# Lecture Notes: Reworking a Nanobody Interface One Design at a Time

The target is a DUF2171 domain-containing protein from *Deinobacterium chartae*.

Target sequence: MDNIFSSIREHMPVLDVTETQVGTVDRLEDDRIKLTRDENQRHHWIPLEWVDRVDENVHLKLPLTEITARWQEEHAGKE

Starting nanobody: QVQLVETGGGSVQAGDSLTLSCAASERISSLVAVGWYRQVPGKEREPVAALNVKKGRTNYADSVEGRFTISRDNAKNTMYLRMSSLKPEDTAVYYCAAARLRGRYGPTVYWGQGTQVTVSS

Predicted starting complex, target first:
Amino acid sequence: MDNIFSSIREHMPVLDVTETQVGTVDRLEDDRIKLTRDENQRHHWIPLEWVDRVDENVHLKLPLTEITARWQEEHAGKE
Amino acid sequence: QVQLVETGGGSVQAGDSLTLSCAASERISSLVAVGWYRQVPGKEREPVAALNVKKGRTNYADSVEGRFTISRDNAKNTMYLRMSSLKPEDTAVYYCAAARLRGRYGPTVYWGQGTQVTVSS
């Protein structure tokens, strides 16, 4: 099975197209990567379609400024 | 709060060169990423060029590769987009963007107001 997503593991850095770190893998879900909580205690999700390649890191196709504009963010707190 | 102000837009002829500037209210060295985007009316804003501030790595959209160059001058707190061999298809509003890691909120992205570039055939 030649699936580049099979190498994605917990704790791997996730890098943008210029190798700027976006976050760290919490776990792989069906069609997206869940990132560990950020400093605001929120998770974010990266669709697998944004993945370019996987080595010791998960490399994304997009710059960080676009990723943060489009990624799914956990809703902060409960009202 | 990082303020970004673009200058240098205008009208030029196909084949001309033009350099856009983006002045930042804070030191470029305190940012993690900078970039340029463009938007044609009725279309989504698209990335044009990106720069990893620490490592200096760049990335360009296929449509501008070899023609556009992103750069910065840390002393002037300014980043640039040098555009050469301009085509009518490059006509758009150009935006600079920058990201900072702030301990409270993770990466925060700031945008400029945009500058119009018009390339006539």
């Amino acid at each position: 099975m030649d699936n580049i997503f099979s190498s994605i593991r917990e704790h791997m850095p996730v890098l943008d197209v210029t190798e700027t770190q976006v976050g760290t893998v919490d776990r792989l879900e069906d069609d997206r990567i869940k990132l560990t909580r950020d400093e605001n205690q929120r998770h974010h999700w990266i669709p697998l379609e944004w993945v370019d390649r996987v080595d010791e890191n998960v490399h994304l196709k997009l710059p960080l400024t676009e990723i943060t504009a489009r990624w799914q963010e956990e809703h902060a707190g409960k009202e | 709060q990082v303020q970004l102000v673009e200058t240098g837009g205008g009208s030029v002829q196909a084949g001309d060169s033009l350099t856009l500037s983006c002045a930042a209210s804070e030191r470029i060295s305190s940012l993690v990423a900078v970039g340029w985007y463009r938007q044609v009316p009725g279309k989504e804003r698209e990335p044009v060029a990106a720069l990893n501030v620490k490592k200096g790595r760049t990335n360009y959209a296929d449509s501008v590769e070899g023609r556009f160059t992103i750069s910065r001058d840390n002393a002037k707190n300014t980043m640039y987009l040098r555009m050469s061999s301009l085509k009518p298809e490059d006509t758009a509003v150009y935006y600079c963007a920058a990201a900072r890691l702030r301990g409270r909120y993770g990466p925060t992205v700031y945008w400029g107001q945009g500058t119009q570039v018009t390339v006539s055939s």

Every structure and every verdict on binding below was computed, not measured in a laboratory; residues are numbered sequentially along each chain.

## Y105S+G106W+P107V

This triple mutation in CDR3 came out level with the parent sequence (the best design so far, here the starting nanobody) in the prediction, so the parent sequence was kept. Tyr105 had only brushed the target's Asp38 and Glu39, Gly106 had touched nothing steadily, and Pro107 had rested on Leu64, Thr68 and Trp71. Ser105 now hydrogen-bonded to Thr24, and Trp106 covered Leu35 to Asp38 and Trp71, with a hydrogen bond to the backbone of Arg37. Val107, however, kept only Leu64. The new contacts may have been offset by those lost at 107, but the three changes cannot be separated.

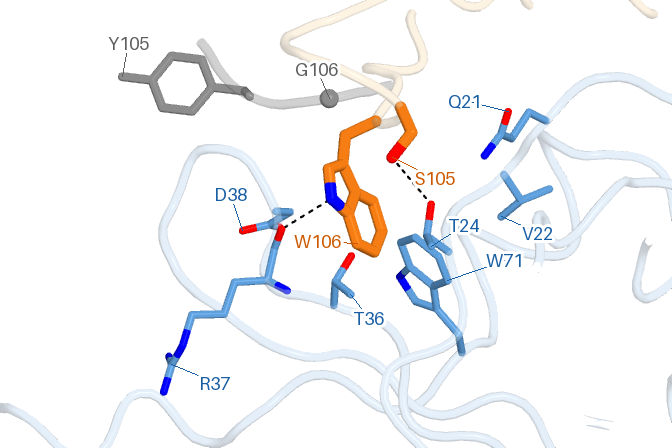
Close-up of Y105S and G106W with target residues including Thr24, Arg37, Asp38 and Trp71; the old side chains are gray, the new ones orange and the target's residues blue. Only one of the repeated predictions is pictured each time, with dashes for its possible hydrogen bonds; the text follows the consensus of the predictions, so the two can differ.

## A97L

The A97L design also tied with the parent sequence in the prediction, and nothing was carried forward. Residue 97 lies at the start of CDR3, where Ala97 packed against the target's Thr65. Leu97 packed against the same threonine and gained no other partner. The larger nonpolar side chain was tolerated, but it probably found no additional surface to cover.

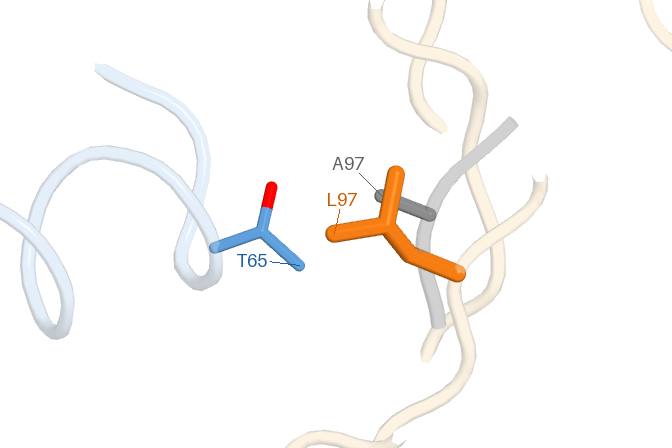
Close-up of A97L beside the target's Thr65.

## Y105G

Taken alone, Y105G was predicted to be no better and no worse than the parent sequence, which stayed in place. In that parent, Tyr105 sat in CDR3 at the margin of the interface, with only slight contact to the target's Asp38 and Glu39. Gly105 had similarly slight contact with Arg37, Asp38 and Glu39. The likely reason for the tie is that the tyrosine ring was doing little in this pose, so removing it cost little.

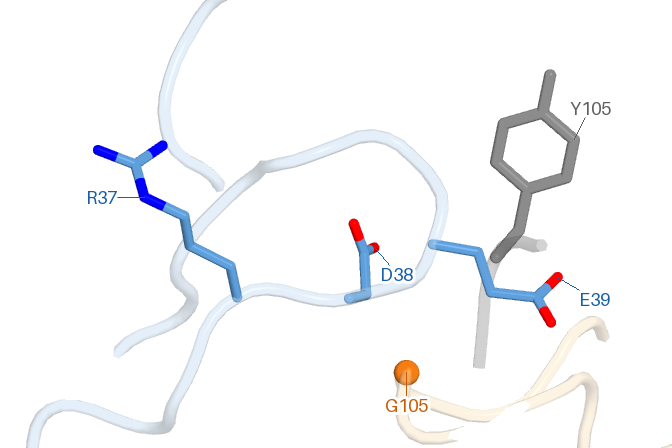
Close-up of Y105G near the target's Arg37, Asp38 and Glu39, with the old binder laid onto the new pose.

## R57K+R104I+G106V

This triple mutation came out far ahead in the prediction and became the new parent sequence. In CDR2, Arg57 had packed on the target's Thr18 and Glu19 and formed a salt bridge with Glu19; Lys57 kept the packing but not the salt bridge. In CDR3, Arg104 and Gly106 had made no steady contact. Ile104 now made two hydrogen bonds to Glu39 through its own backbone, one of them to Glu39's backbone, and Val106 packed on Asp38, Glu39 and Asn40.

There were changes elsewhere too: Ala33 and Ala99 reached Leu64, and Tyr105 hydrogen-bonded to Gln21. The gain plausibly came from CDR3 settling more closely against the target, but no single mutation can be credited.

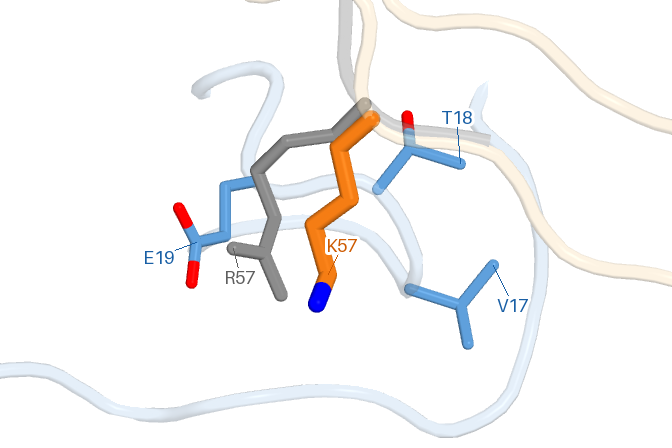
Close-up of R57K with the target's Val17, Thr18 and Glu19.

## A98P

A98P fell far behind the new parent sequence in the prediction and was dropped. Ala98, near the start of CDR3, had made only marginal contact with the target's Thr65, so little direct contact was at stake. With Pro98, the model could not place the binder with confidence, leaving no contacts to interpret. Proline restricts the backbone and lacks the N–H group that other residues offer for hydrogen bonding, so the substitution may have disturbed the shape of the loop.

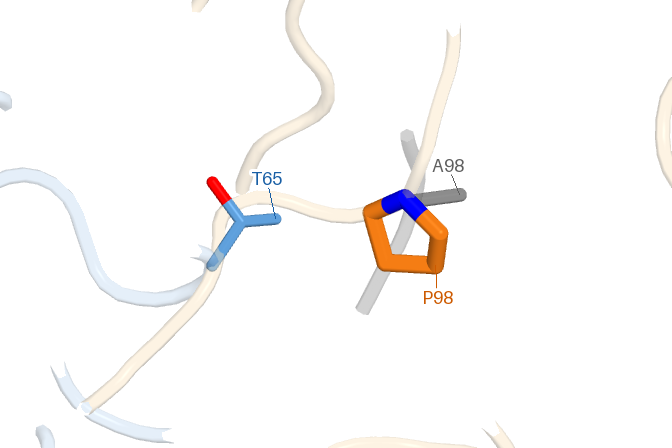
Close-up of A98P near the target's Thr65, with the variant laid onto the earlier design's pose.

## P107N

In the prediction, P107N trailed the parent sequence, which therefore remained unchanged. Pro107, late in CDR3, had packed on the target's Leu64, Thr68 and Trp71. Asn107 held none of them steadily. The model did show new contacts elsewhere, including a Lys57–Glu19 salt bridge and a hydrogen bond from Tyr105 to Thr36, but Ile104 lost its backbone hydrogen bonds to Glu39. A polar amide is probably a poor substitute for a nonpolar side chain beside leucine and tryptophan.

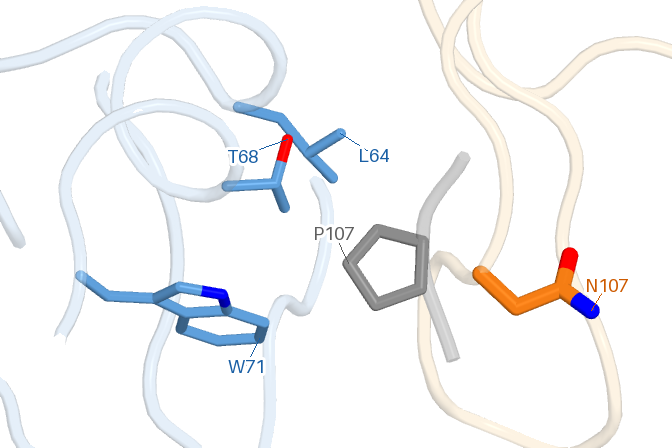
Close-up of P107N with the target's Leu64, Thr68 and Trp71.

## N52L+K57R+V109T

This combination was predicted to be far weaker than the parent sequence, and none of it was retained. In CDR2, Asn52 had hydrogen-bonded to Thr20 and to the backbones of Thr18 and Glu19, while Lys57 had packed on Thr18 and Glu19. In CDR3, Val109 had packed on Thr65 and Thr68. The triple mutant gave no reliable placement on the target. N52L did remove a side chain able to hydrogen-bond, which may have contributed, but the design does not show which mutation did the damage.

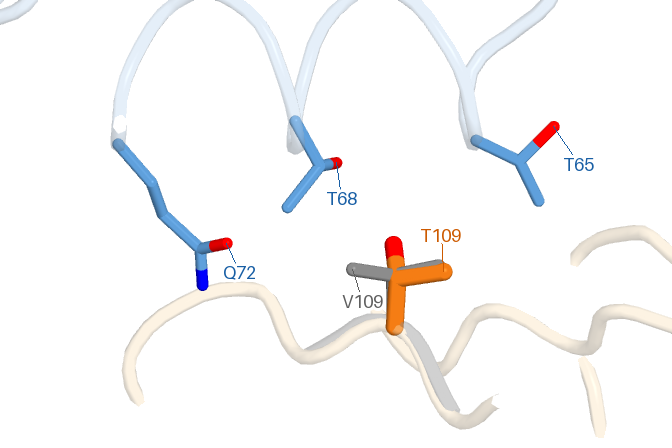
Close-up of V109T with the target's Thr65, Thr68 and Gln72, with the variant laid onto the earlier design's pose.

## V106K

V106K came out behind in the prediction, and the parent sequence stood. Val106 in CDR3 had packed on the target's Asp38, Glu39 and Asn40; Lys106 kept only Asp38. Ala33 and Ala99 also lost Leu64, and one of Ile104's backbone hydrogen bonds to Glu39 disappeared.

Positive charge near two acidic residues might sound attractive, and Lys57 even regained a salt bridge with Glu19. Those features did not rescue the design, perhaps because the compact nonpolar packing of valine was worth more here.

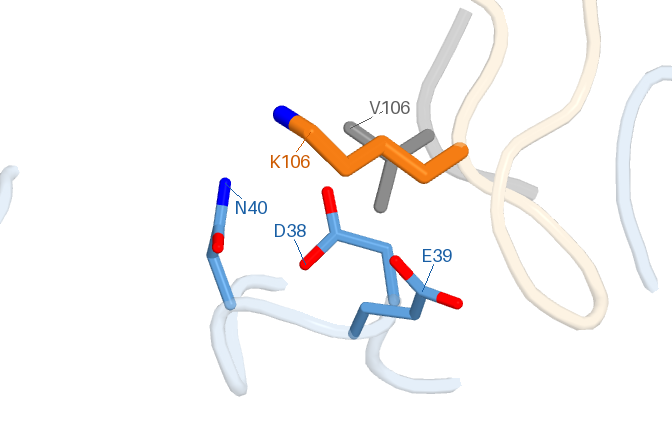
Close-up of V106K with the target's Asp38, Glu39 and Asn40.

## L51K

L51K drew even with the parent sequence in the prediction, so no change was made. Leu51 sits in CDR2 and had made only slight contact with the target's Thr18; Lys51 did the same. Lys57, a few residues away, gained a salt bridge with Glu19, yet the ranking did not move. Position 51 was probably too marginal for its side chain to matter much.

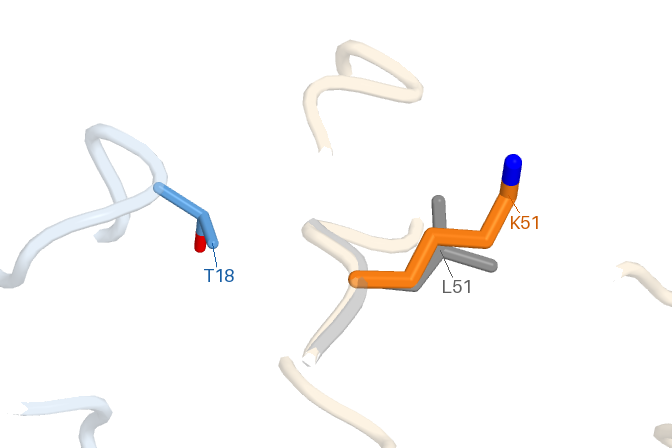
Close-up of L51K near the target's Thr18.

## Y105G in the Current Parent

Retested in the current parent sequence, Y105G came out behind in the prediction and was rejected. Tyr105 now hydrogen-bonded to the target's Gln21 and packed on Gln21, Val22 and Gly23, whereas in the starting nanobody it had only grazed Asp38 and Glu39. Gly105 kept no more than a slight touch on Asp38. Contacts from Ala33 and Ala99 to Leu64 were lost as well, along with a backbone hydrogen bond between Ile104 and Glu39.

The same mutation had been neutral before. The difference plausibly lies in the tyrosine side chain, which now had a real role to lose.

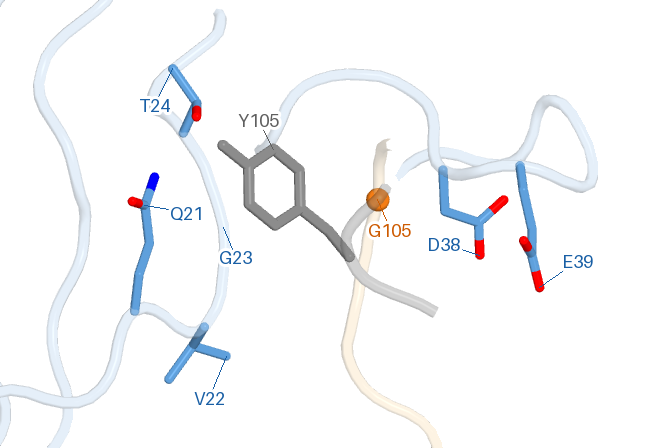
Close-up of Y105G in the current parent with target residues including Gln21, Val22, Gly23 and Asp38.

## N52R+Y105F+P107A

This triple mutation dropped far behind the parent sequence in the prediction and was not kept. It altered three contact residues at once: Asn52, which hydrogen-bonded around Thr18 to Thr20; Tyr105, which contacted Gln21 to Gly23; and Pro107, which packed on Leu64, Thr68 and Trp71. No trustworthy placement emerged. Phenylalanine lacks tyrosine's hydroxyl and alanine is smaller than proline, so both could have weakened the interface, but the individual contributions remain unknown.

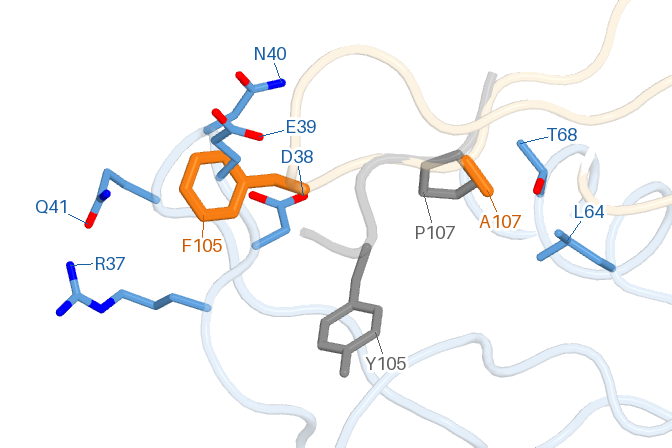
Close-up of Y105F and P107A with target residues including Asp38, Glu39, Leu64 and Thr68, with the variant laid onto the earlier design's pose.

## A33V

A33V came out ahead in the prediction and became the new parent sequence. Ala33, in CDR1, had packed on the target's Leu64. Val33 kept that contact and added Thr20, while Leu101 in CDR3 also came to rest on Leu64. The modest increase in nonpolar bulk probably filled space beside Leu64 better than alanine had.

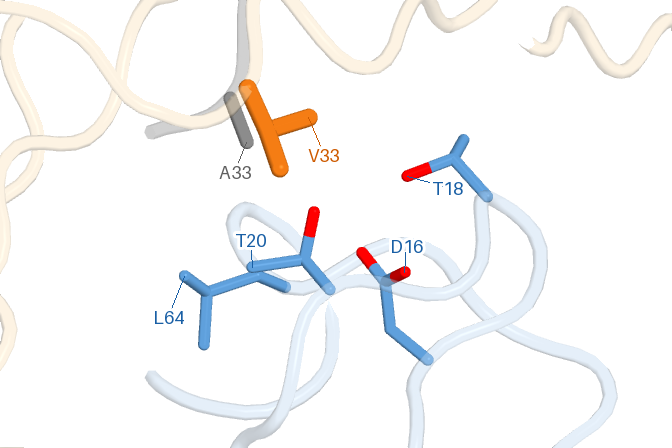
Close-up of A33V with the target's Asp16, Thr18, Thr20 and Leu64.

## I104V

I104V matched the parent sequence in the prediction, and isoleucine stayed. Both of residue 104's hydrogen bonds to the target's Glu39 came from the binder's backbone, and both survived with Val104. Since valine is a slightly smaller nonpolar side chain and the bonds did not depend on the side chain itself, a tie is easy to rationalize.

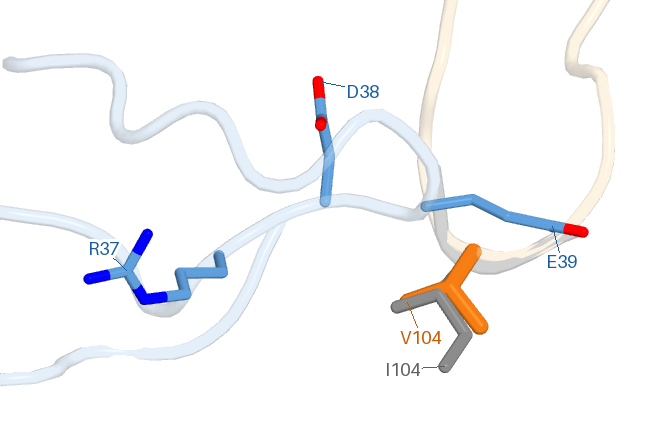
Close-up of I104V with the target's Arg37, Asp38 and Glu39.

## L101P

L101P landed far behind the parent sequence in the prediction and went no further. Leu101 in CDR3 had packed on the target's Leu64, whereas Pro101 had no steady contact. Pro107 also lost Trp71 and Val109 lost Thr68, although Pro47 gained Pro63. Proline's restricted backbone may have shifted the loop, which would fit the losses at other positions.

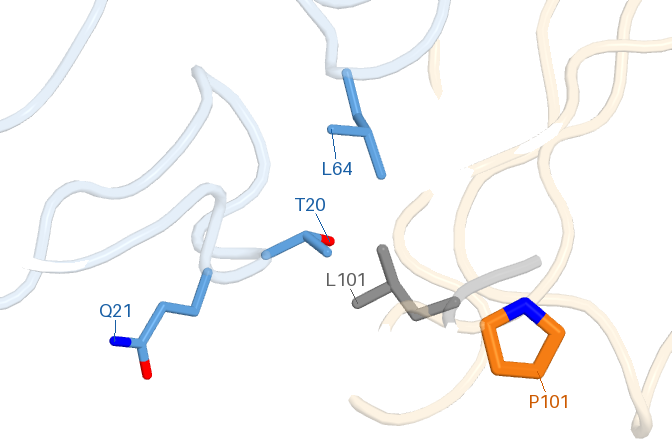
Close-up of L101P with the target's Thr20, Gln21 and Leu64.

## A97H

A97H ranked about equal to the parent sequence in the prediction, which was left as it was. His97 still packed on the target's Thr65 and added a hydrogen bond to it. At the same time, the framework residue Tyr37 lost its own contacts with Thr65 and its hydrogen bond to Glu66's backbone, gaining instead a hydrogen bond to Glu66's side chain. The polar newcomer may simply have traded places with Tyr37 at Thr65.

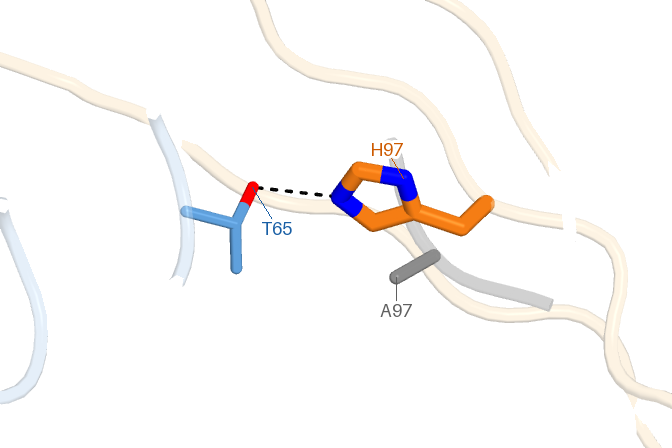
Close-up of A97H beside the target's Thr65.

## A97G+L101I+V109I

This CDR3 triple mutation came out behind in the prediction, and the parent sequence was retained. Ile101 still packed on the target's Leu64, and Ile109 still packed on Thr65 and Thr68. Only Gly97 visibly weakened, with the packing on Thr65 reduced to a slight touch. Losing alanine's small side chain may have contributed, but the three mutations were not tested separately.

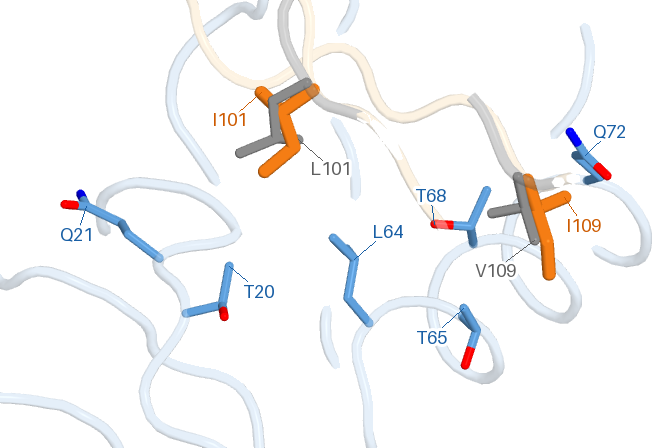
Close-up of L101I and V109I with target residues including Leu64, Thr65 and Thr68.

## R102L

R102L came out ahead in the prediction and was carried forward. Arg102 in CDR3 had hydrogen-bonded to the target's Asn40; Leu102 made no steady contact at all. Val109 gained Ala69, but Val32 lost Thr20 and Leu101 lost Leu64. These contacts do not explain the improvement, and the reason remains open.

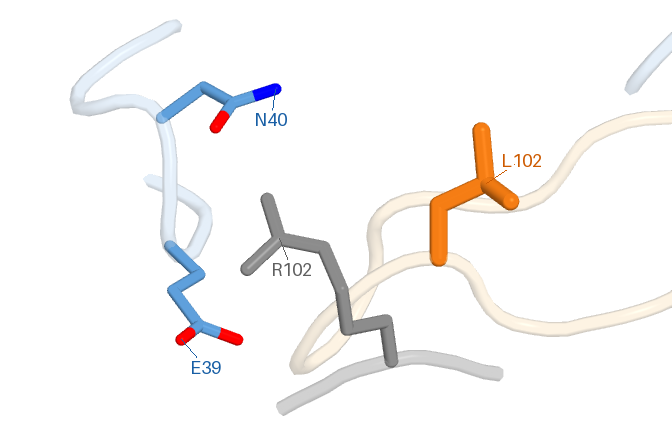
Close-up of R102L with the target's Glu39 and Asn40.

## The Final Sequence

The best design combined A33V, R57K, R102L, R104I and G106V, and was predicted to come out far ahead of the starting nanobody.

Final sequence: QVQLVETGGGSVQAGDSLTLSCAASERISSLVVVGWYRQVPGKEREPVAALNVKKGKTNYADSVEGRFTISRDNAKNTMYLRMSSLKPEDTAVYYCAAARLLGIYVPTVYWGQGTQVTVSS

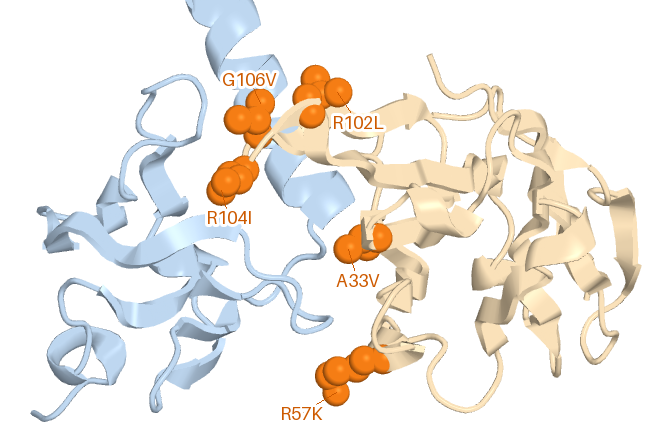
The whole final complex, with the target pale blue, the binder pale orange and the side chains that differ from the start shown as orange spheres.

## What This Target Wants from a Binder

The predictions favored compact nonpolar side chains around the target's Leu64. Valine at 33 beat alanine. Proline at 107, which also covered Thr68 and Trp71, beat asparagine; its replacements by valine and alanine were tried only in combinations.

Along Asp38 to Asn40, valine at 106 was preferred to lysine, so acidic neighbors alone did not justify a positive charge. At 104, isoleucine and valine served equally well, with the backbone making the hydrogen bonds to Glu39.

Tyrosine at 105 mattered once it reached Gln21 to Gly23; glycine was neutral before that and costly afterward. Leucine was favored over arginine at 102, for reasons the contacts do not reveal. Position 97 accepted alanine, leucine or histidine beside Thr65, and position 51 accepted lysine.

Some questions stayed open. Asn52 made several hydrogen bonds around Thr18 to Thr20, and both combinations that replaced it fell far behind, so keeping it is prudent but its own value is unproven. The same caution applies to Val109, and to the choice of lysine over arginine at 57.

The clearest things to avoid were proline at 98 or 101, a polar asparagine at 107, and the loss of Tyr105's side chain once it was engaged.